Designing a nanobody against a ryanodine receptor Ryr domain-containing protein

Our target is a ryanodine receptor Ryr domain-containing protein: MKSSPRKIARTAHDAIRRFNLILGDTDTLWKEEPEKVKRVWTKHVTYIIDHPDSDARTVHELWRNYKEGEGWIFGEDKSRDEKTHPCLTSYDELHEIEKMKYYIFIETVLEQSK

Our starting nanobody, numbered sequentially along the chain, is: QVQLQESGGGLVQAGGSLRLSCAASGRTSGVLIMGWFRQAPGKEREFVAAVRVVYGNTYYADSVKGRFTISRDNAKNTVFLQMNSLKPEDTAVYYCAGRKESRGYDRPEEYDYWGKGTQVTVSS

Modelled complex:
């Protein structure tokens, strides 16, 4: 039995959280994420399953599409009050560490969907 | 390598309705925004409506808000424009467009793929 897209989303979320912890960042646990956020992660997983040739650039654009649809814009500092995020740039302008998170995400989804 | 094919245009009396369709084919993976633009004779191509095809956010030009509805059939890579309460000033060639870049939605120069257009004529 293949894992559900939601279960895969949880696994991918945990992989990214553990990567961020190594970098010294503390992230929200999956169980503490709002349902809306869990649905977005699940939707991204479903997209990759349906389009297994997706690359990091495409997944970054999916995330930007979501954020900009919610009214977020580029800002050098992340701010919930002003809806700014430093990664709302083109893929090519991302720091390599941010690109690595997409590689981890995609590979986790593809491996778990086998 | 995305092909867009519009259909549903025609002649309609003022106050009437039309439903435009845009079918996307080819390598549609990664097309994240689809939109409708229109061009009347002697005028520049203007924004009508757009949809973020994965998340469903919709955007409309002020001149069509409340009268036009953009929607998508996710299974068929098809976008629709339901045009109600049509006015003679809605007469134009309507173009379907698609793009892979997420920033923006209302500038025609930022769209990557274009259909050939379908004529909508609204008589008084």
């Amino acid at each position: 039995m293949k894992s559900s897209p939601r279960k895969i989303a949880r696994t991918a979320h945990d992989a990214i959280r553990r990567f961020n912890l190594i970098l010294g960042d503390t992230d929200t646990l999956w169980k503490e994420e709002p349902e809306k956020v869990k649905r977005v992660w699940t939707k991204h997983v479903t997209y990759i399953i349906d389009h297994p040739d997706s690359d990091a650039r495409t997944v970054h654009e999916l995330w930007r599409n979501y954020k900009e649809g919610e009214g977020w814009i580029f800002g050098e500092d992340k701010s919930r009050d002003e809806k700014t995020h430093p990664c709302l740039t083109s893929y090519d302008e991302l720091h390599e560490i941010e690109k690595m998170k997409y590689y981890i995400f995609i590979e986790t989804v593809l491996e778990q969907s086998k | 390598q995305v092909q867009l094919q519009e259909s549903g245009g025609g002649l309609v009396q003022a106050g009437g309705s039309l439903r435009l369709s845009c079918a996307a084919s080819g390598r549609t993976s990664g097309v994240l925004i689809m939109g409708w633009f229109r061009q009347a004779p002697g005028k520049e191509r203007e924004f009508v409506a757009a949809v973020r095809v994965v998340y469903g956010n919709t955007y409309y030009a002020d001149s069509v808000k409340g009268r036009f509805t953009i929607s998508r059939d996710n299974a068929k890579n098809t976008v629709f424009l339901q045009m109600n309460s049509l006015k003679p000033e809605d007469t134009a060639v309507y173009y379907c467009a698609g793009r892979k870049e997420s920033r923006g939605y209302d500038r025609p120069e930022e769209y990557d793929y274009w259909g050939k257009g379908t004529q909508v004529t609204v008589s008084s």

All the structures and binding changes here are computer predictions for each variant, and none is measured.

We begin with V54Y, Y59H and R103Y, which together are predicted to weaken binding. In the starting design, our baseline, the binder's Val54 in CDR2 rests against the target's Lys43, Tyr47 and Leu62. The binder's Tyr59 grazes Gly69, and its Arg103 in CDR3 forms a salt bridge with Glu68. The variant cannot be placed reliably, so its contacts are unknown. Tyrosine may be too bulky at 54, but the other mutations could also be responsible.

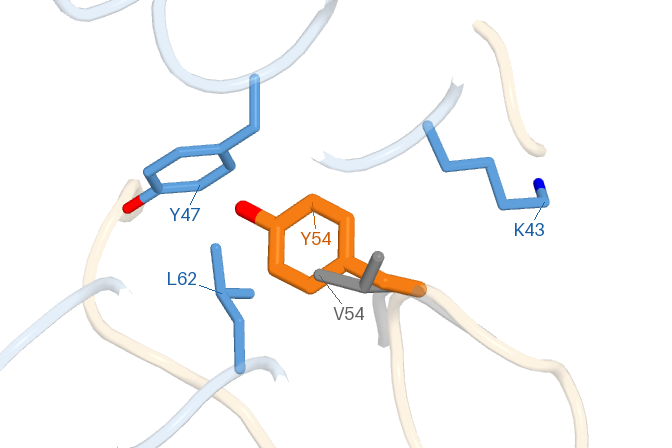
V54Y is shown with the target's Lys43, Tyr47 and Leu62, with the old side chain gray, the new one orange and target residues blue. Only one of the repeated predictions is pictured each time, with dashes for its possible hydrogen bonds; the text counts only contacts that most of the models share.

With I33Q and V54E, the prediction is that binding would be weaker, and no dependable complex emerges. The binder's Ile33 in CDR1 only brushes the target's Asn65. Glutamate at 54 would bring a charge against the target's Tyr47 and Leu62, plausibly a poor substitute for nonpolar valine, even with Lys43 nearby.

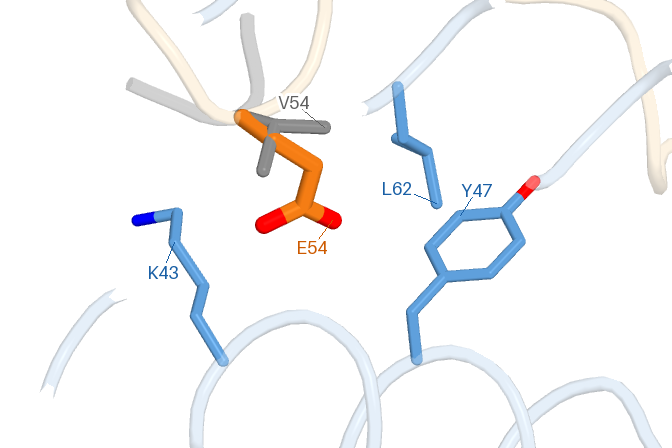
V54E is shown with the target's Lys43, Tyr47 and Leu62.

In the S29P, E101S, R103P variant, the predicted bond with the target is stronger than in the baseline. The binder's Glu101 had a salt bridge to the target's Arg64 but sat close to the like-charged Glu61, and serine may relieve that repulsion. Pro29 loses contact with the target's His51, and Pro103 gives up the bridge to Glu68. That target glutamate now pairs with the binder's Arg52 and hydrogen bonds to the backbone of Gly104, which may compensate. All three mutations enter the baseline.

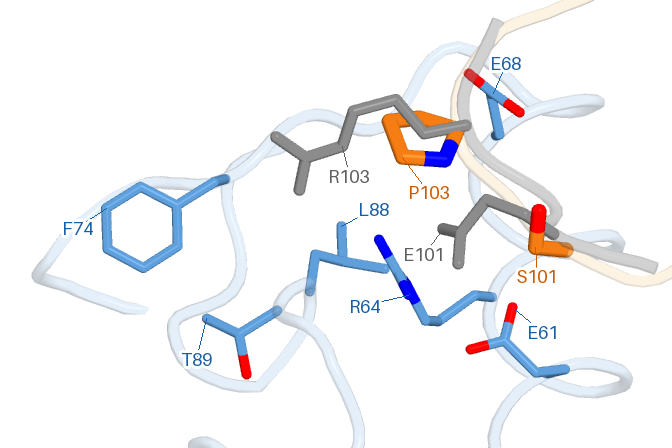
R103P and E101S are shown with target residues including Glu61, Arg64 and Glu68.

Predicted affinity for G30S with P103T is severely compromised. The binder's Gly30 in CDR1 lightly touches the target's Tyr47, while Pro103 skims Arg64 and Glu68, and we get no trustworthy structure once they are replaced. Glycine and proline both have unusual backbone preferences, so a change in loop shape is a possible cause.

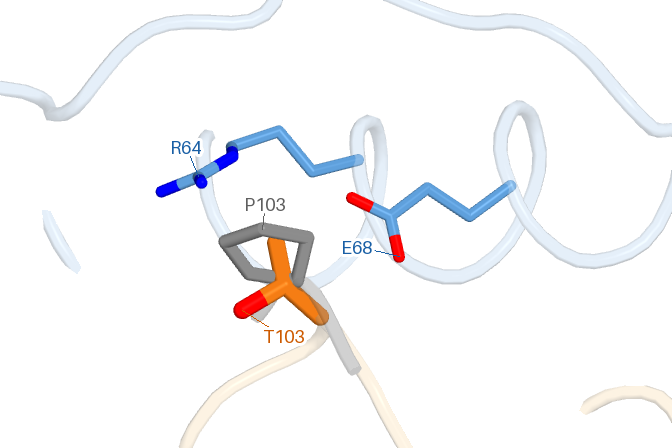
P103T is shown with the target's Arg64 and Glu68.

S101A with P103D leaves predicted binding about unchanged. The binder's Ala101 just reaches the target's Glu61, as serine did, and Asp103 gains a salt bridge to Arg64. Elsewhere the binder's Leu32 meets Tyr47 and Ser102 hydrogen bonds to Asn65, but Arg52 loses its bridge to Glu68 and Tyr55 loses its hold on Leu62. Gains and losses seem to cancel, and we keep the baseline.

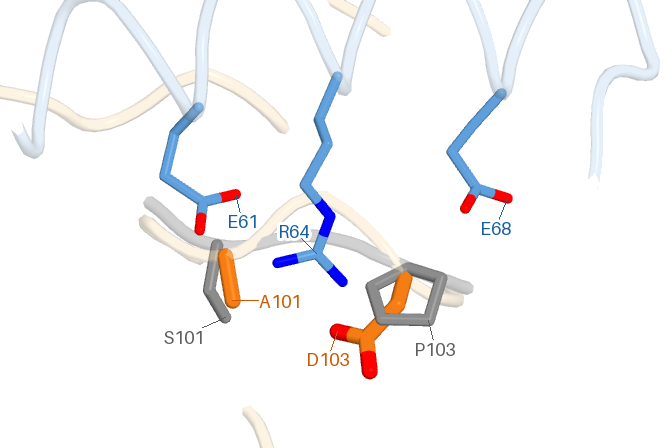
P103D and S101A are shown with the target's Glu61, Arg64 and Glu68.

On this prediction, R52K, S101G and S102T would make binding much weaker. In the baseline, the binder's Arg52 lies along the target's Asn65, Glu68 and Gly69, and Ser102 makes backbone hydrogen bonds with Glu61 and Arg64. The variant's placement is uncertain. Lysine keeps the charge at 52, but a flexible glycine beside a branched threonine may unsettle CDR3.

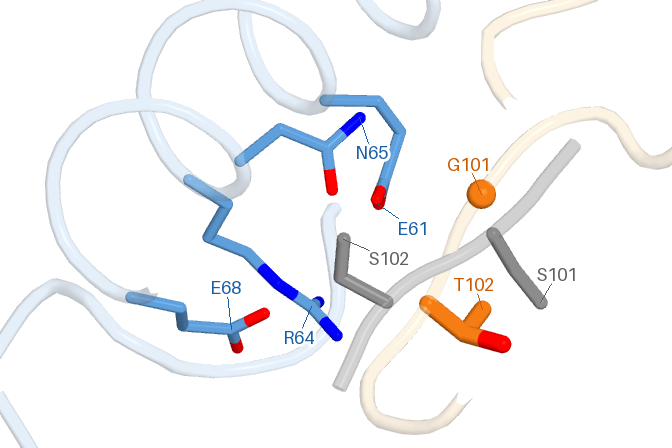
S102T and S101G are shown with the target's Glu61, Arg64, Asn65 and Glu68.

With L32Y, Y55H and Y59R, the modelled bond is far weaker than the baseline's, and no convincing pose appears. The binder's Leu32 sits against the target's Glu61, Leu62 and Asn65. Its Tyr55 nestles among Lys43, Leu62, Asn65 and Tyr66, hydrogen bonding to His44 and the Leu62 backbone. Histidine would probably fill that space less well, while tyrosine at 32 could crowd the helix.

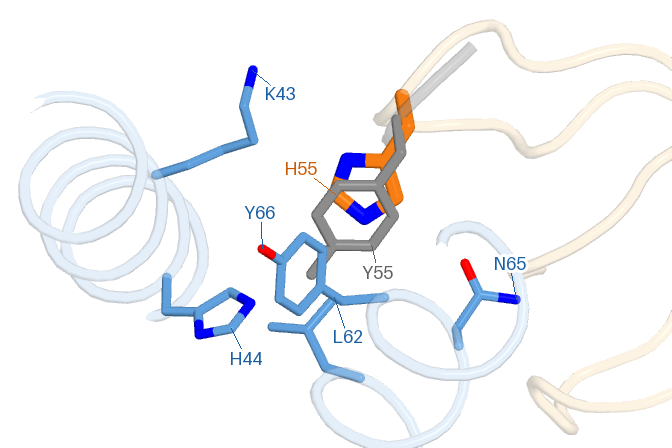
Y55H, laid onto the earlier design's pose, is shown with the target's Lys43, His44, Leu62, Asn65 and Tyr66.

Expected affinity for R52N, S101R and D106G drops sharply, with no reliable structure to inspect. The binder's Asp106 has no lasting target contact to lose. Asparagine at 52 cannot keep the salt bridge to the target's Glu68 and may be too short to reach the helix well, while arginine at 101 adds bulk beside Glu61. We cannot separate these effects.

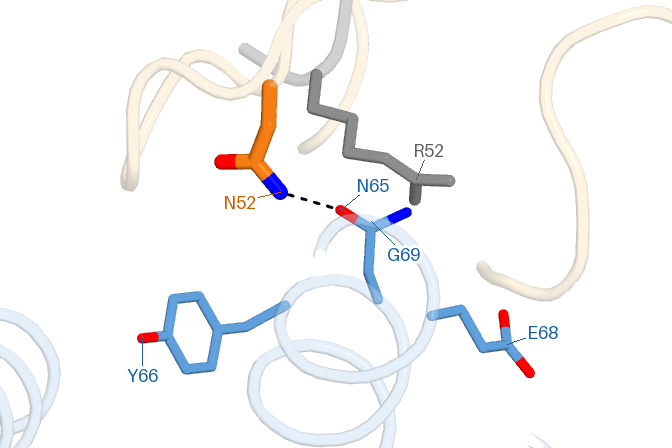
R52N is shown with the target's Asn65, Tyr66, Glu68 and Gly69.

R52Q with Y55W is predicted to strengthen binding. The binder's Gln52 trades the Glu68 salt bridge for a hydrogen bond to the backbone of the target's Asn65. Trp55 keeps tyrosine's neighbours and its bond to the Leu62 backbone, and now leans against His44 instead of hydrogen bonding to it. The larger ring plausibly fills this space between helices better. The binder's Val54 backbone gains a hydrogen bond to Lys43 and Ser102 gains one to Asn65, while Asn57 loses its bond to Gly69. The pair shares the credit and joins the baseline.

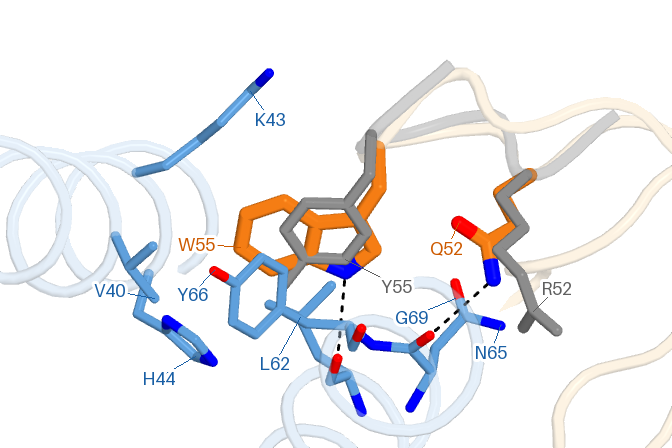
Y55W and R52Q are shown with target residues including Lys43, His44, Leu62, Asn65 and Tyr66.

S101E and S102L would, by prediction, make binding much weaker, and the complex is left unresolved. Glutamate at binder position 101 brings back a negative charge near the target's Glu61. Leucine at 102 removes the hydroxyl from a residue that hydrogen bonds to Asn65 and, through its backbone, to Glu61 and Arg64.

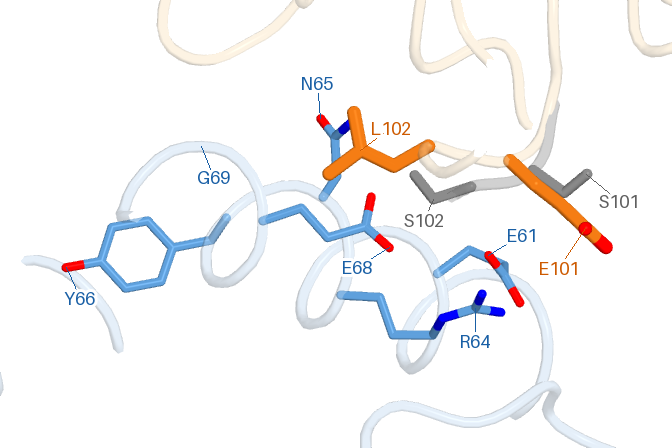
S102L and S101E, laid onto the earlier design's pose, are shown with target residues including Glu61, Arg64 and Asn65.

In the P29S, S101E, S102L variant, the computed bond is far weaker than the baseline's. Adding P29S does give us a readable structure, in which the binder's Ser29 touches the target's His51. Leu102 lies against Arg64, Asn65 and Glu68 without serine's hydrogen bonds, and Glu101 finds no steady partner. The acidic Glu61 may be pushing it away.

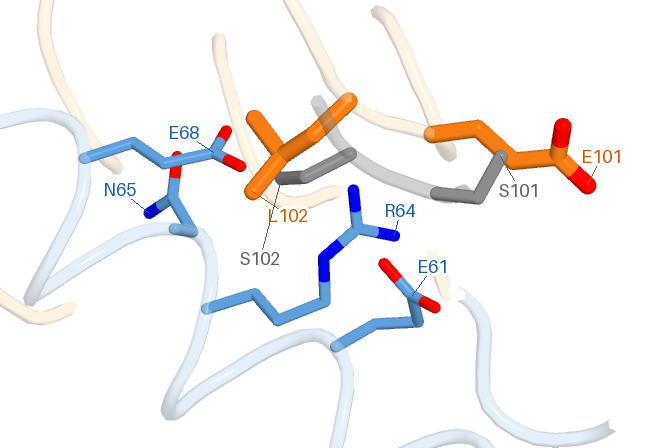
S102L and S101E are shown with the target's Glu61, Arg64, Asn65 and Glu68.

Predicted affinity for L32D, Q52N and W55H is greatly reduced, and the binder has no settled position. Aspartate at 32 would replace nonpolar contact with the target's Tyr47 and Leu62 by a charge facing Glu61. Asparagine shortens the binder's reach toward Asn65, and histidine offers much less surface than Trp55. Any of these could contribute.

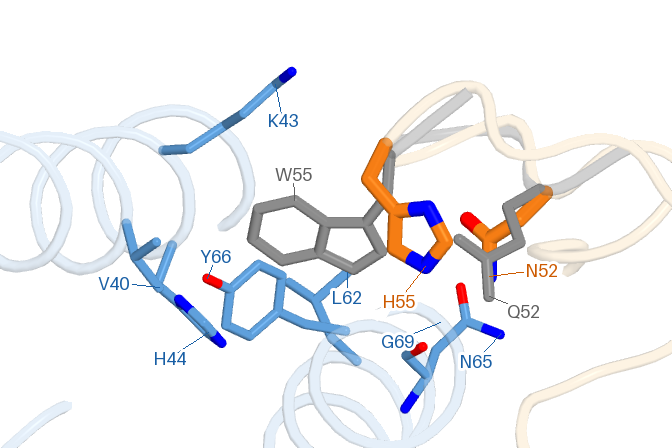
W55H and Q52N, laid onto the earlier design's pose, are shown with target residues including His44, Leu62, Asn65 and Tyr66.

Together, G30Y, I33R and N57G greatly weaken modelled binding. The original binder residues make only glancing contacts: Gly30 with the target's Tyr47 and Thr58, Ile33 with Asn65, and Asn57 with Gly69. With no credible new pose, the contacts do not explain the loss, though there may be little room for a ring at 30.

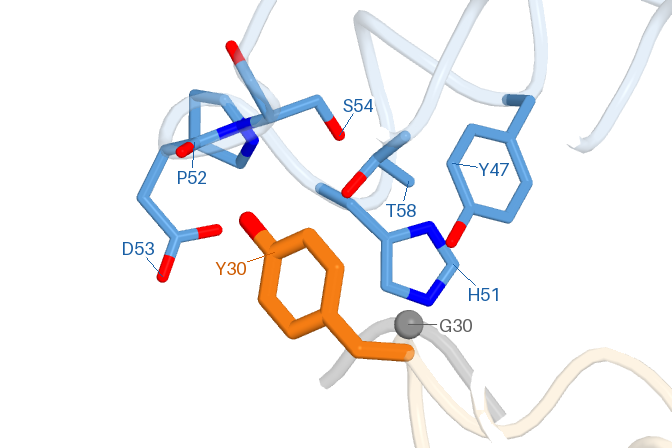
G30Y, laid onto the earlier design's pose, is shown with target residues including Tyr47, His51 and Thr58.

On this prediction, G30A, S101L and G104R would make binding far weaker, and the docking is again uncertain. Each enlarges a small binder residue close to the target: Gly30 by Tyr47, Ser101 by Glu61, and Gly104, whose backbone hydrogen bonds to Glu68. Every variant replacing Gly30 has now fared badly, but always with other mutations present.

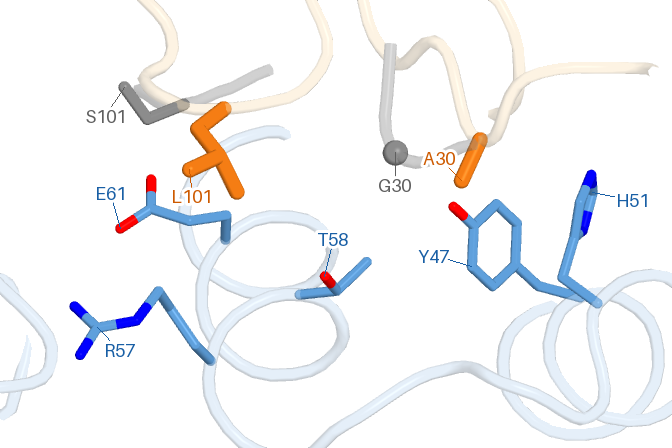
G30A and S101L are shown with target residues including Tyr47, Thr58 and Glu61.

With N57G, K100Y and G104E, the expected bond is much weaker than the baseline's. Here we can see the contacts. The binder's Gly57 loses touch with the target's Gly69, and Tyr100 only grazes Glu61, as lysine did. Glu104 loses the backbone hydrogen bond to Glu68, and Ser102 loses its bond to Arg64. Removing a positive charge and adding a negative one probably suits this glutamate-rich helix poorly.

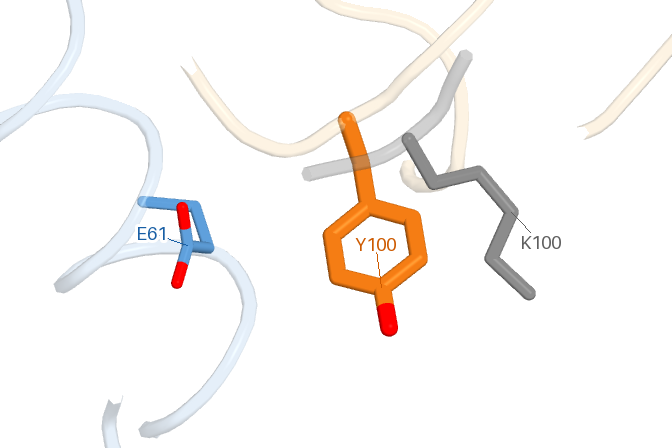
K100Y is shown with the target's Glu61.

Computed affinity for L32S with S102M falls steeply, and we have no dependable pose. Serine at binder position 32 would cover much less of the target's Tyr47, Glu61 and Leu62 than leucine does. Methionine at 102 gives up serine's hydroxyl beside Asn65. Either could account for the loss.

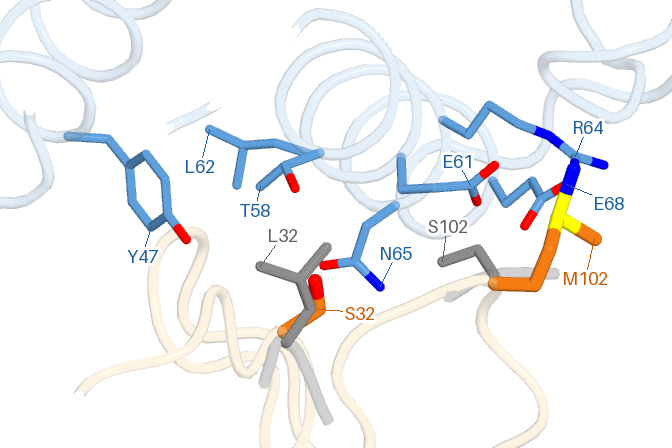
S102M and L32S are shown with target residues including Tyr47, Glu61, Leu62 and Asn65.

S102L with P103K is predicted to weaken binding greatly, leaving the binder's placement in doubt. The pair replaces the binder's hydrogen-bonding Ser102 and the rigid Pro103, which skims the target's Arg64 and Glu68. We might infer that the altered CDR3 cannot settle in this baseline.

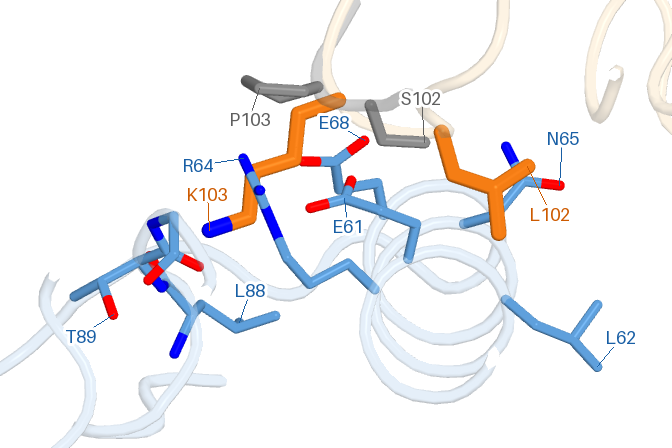
S102L and P103K, laid onto the earlier design's pose, are shown with target residues including Glu61, Arg64, Asn65 and Glu68.

P29S, S102L and P103K would, on this prediction, make binding far stronger. The binder's Ser29 touches the target's His51 and hydrogen bonds to Asp53, and nearby Arg27 gains a salt bridge to that aspartate. Leu102 rests on Asn65 and Glu68 with a backbone hydrogen bond to Asn65, replacing serine's bonds. Lys103 only brushes Glu68, while Lys100 now hydrogen bonds to Thr58 and lies against Glu61. P29S is the only difference from the previous variant, so it is decisive in this combination, perhaps by letting CDR1 anchor on the target's loop. It was not enough when Leu102 sat between Glu101 and Pro103. We carry all three mutations forward.

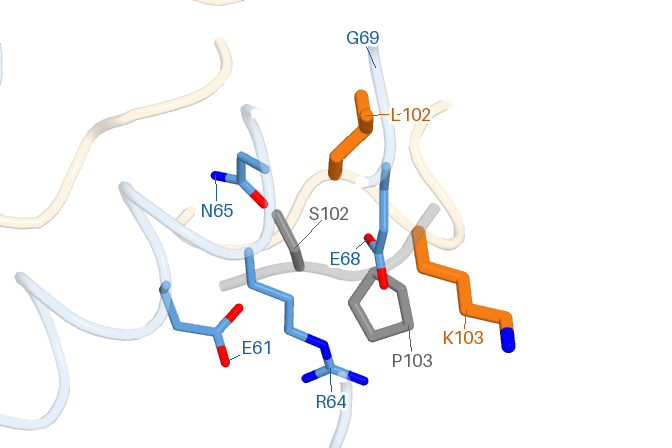
S102L and P103K are shown with the target's Glu61, Arg64, Asn65, Glu68 and Gly69.

That variant is our best design overall: QVQLQESGGGLVQAGGSLRLSCAASGRTSGVLIMGWFRQAPGKEREFVAAVQVVWGNTYYADSVKGRFTISRDNAKNTVFLQMNSLKPEDTAVYYCAGRKSLKGYDRPEEYDYWGKGTQVTVSS

It differs from the start by R52Q, Y55W, E101S, S102L and R103K, with position 29 back to serine. Its interface is modelled with confidence, and it is predicted to bind far more strongly than the starting design.

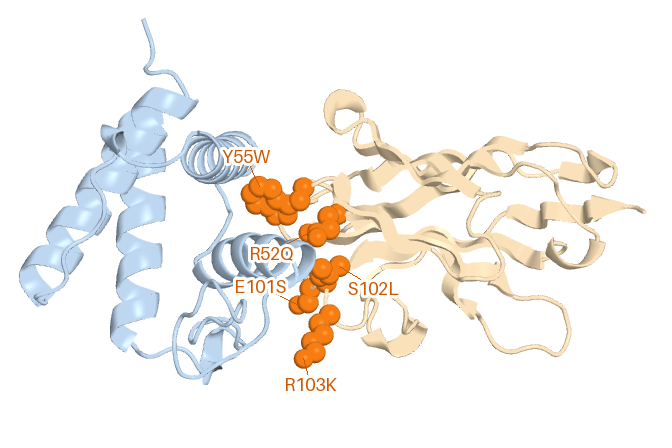
The final complex is shown with the target pale blue, the binder pale orange and side chains that differ from the start as orange spheres.

So what does this target want? The predictions favor a large aromatic at binder position 55, where tryptophan meets the target's Val40, Lys43, His44, Leu62, Asn65 and Tyr66. They favor nonpolar Leu32 and Val54 against the target's Tyr47 and Leu62, and glutamine at 52 to reach the Asn65 backbone. In CDR1, they favor Arg27 and Ser29 as partners for the target's Asp53, with glycine kept at 30. In CDR3, they favor Lys100 and a small, neutral Ser101 beside the target's Glu61. Leucine at 102 suits the surface at Asn65 and Glu68, but is favored only in the company of Ser29, Ser101 and Lys103.

The predictions argue against histidine at 55, charged or much larger or smaller side chains at 32, tyrosine or glutamate at 54, and glutamate at 101 or 104. Since every variant combines mutations, these preferences are inferences about residues in context.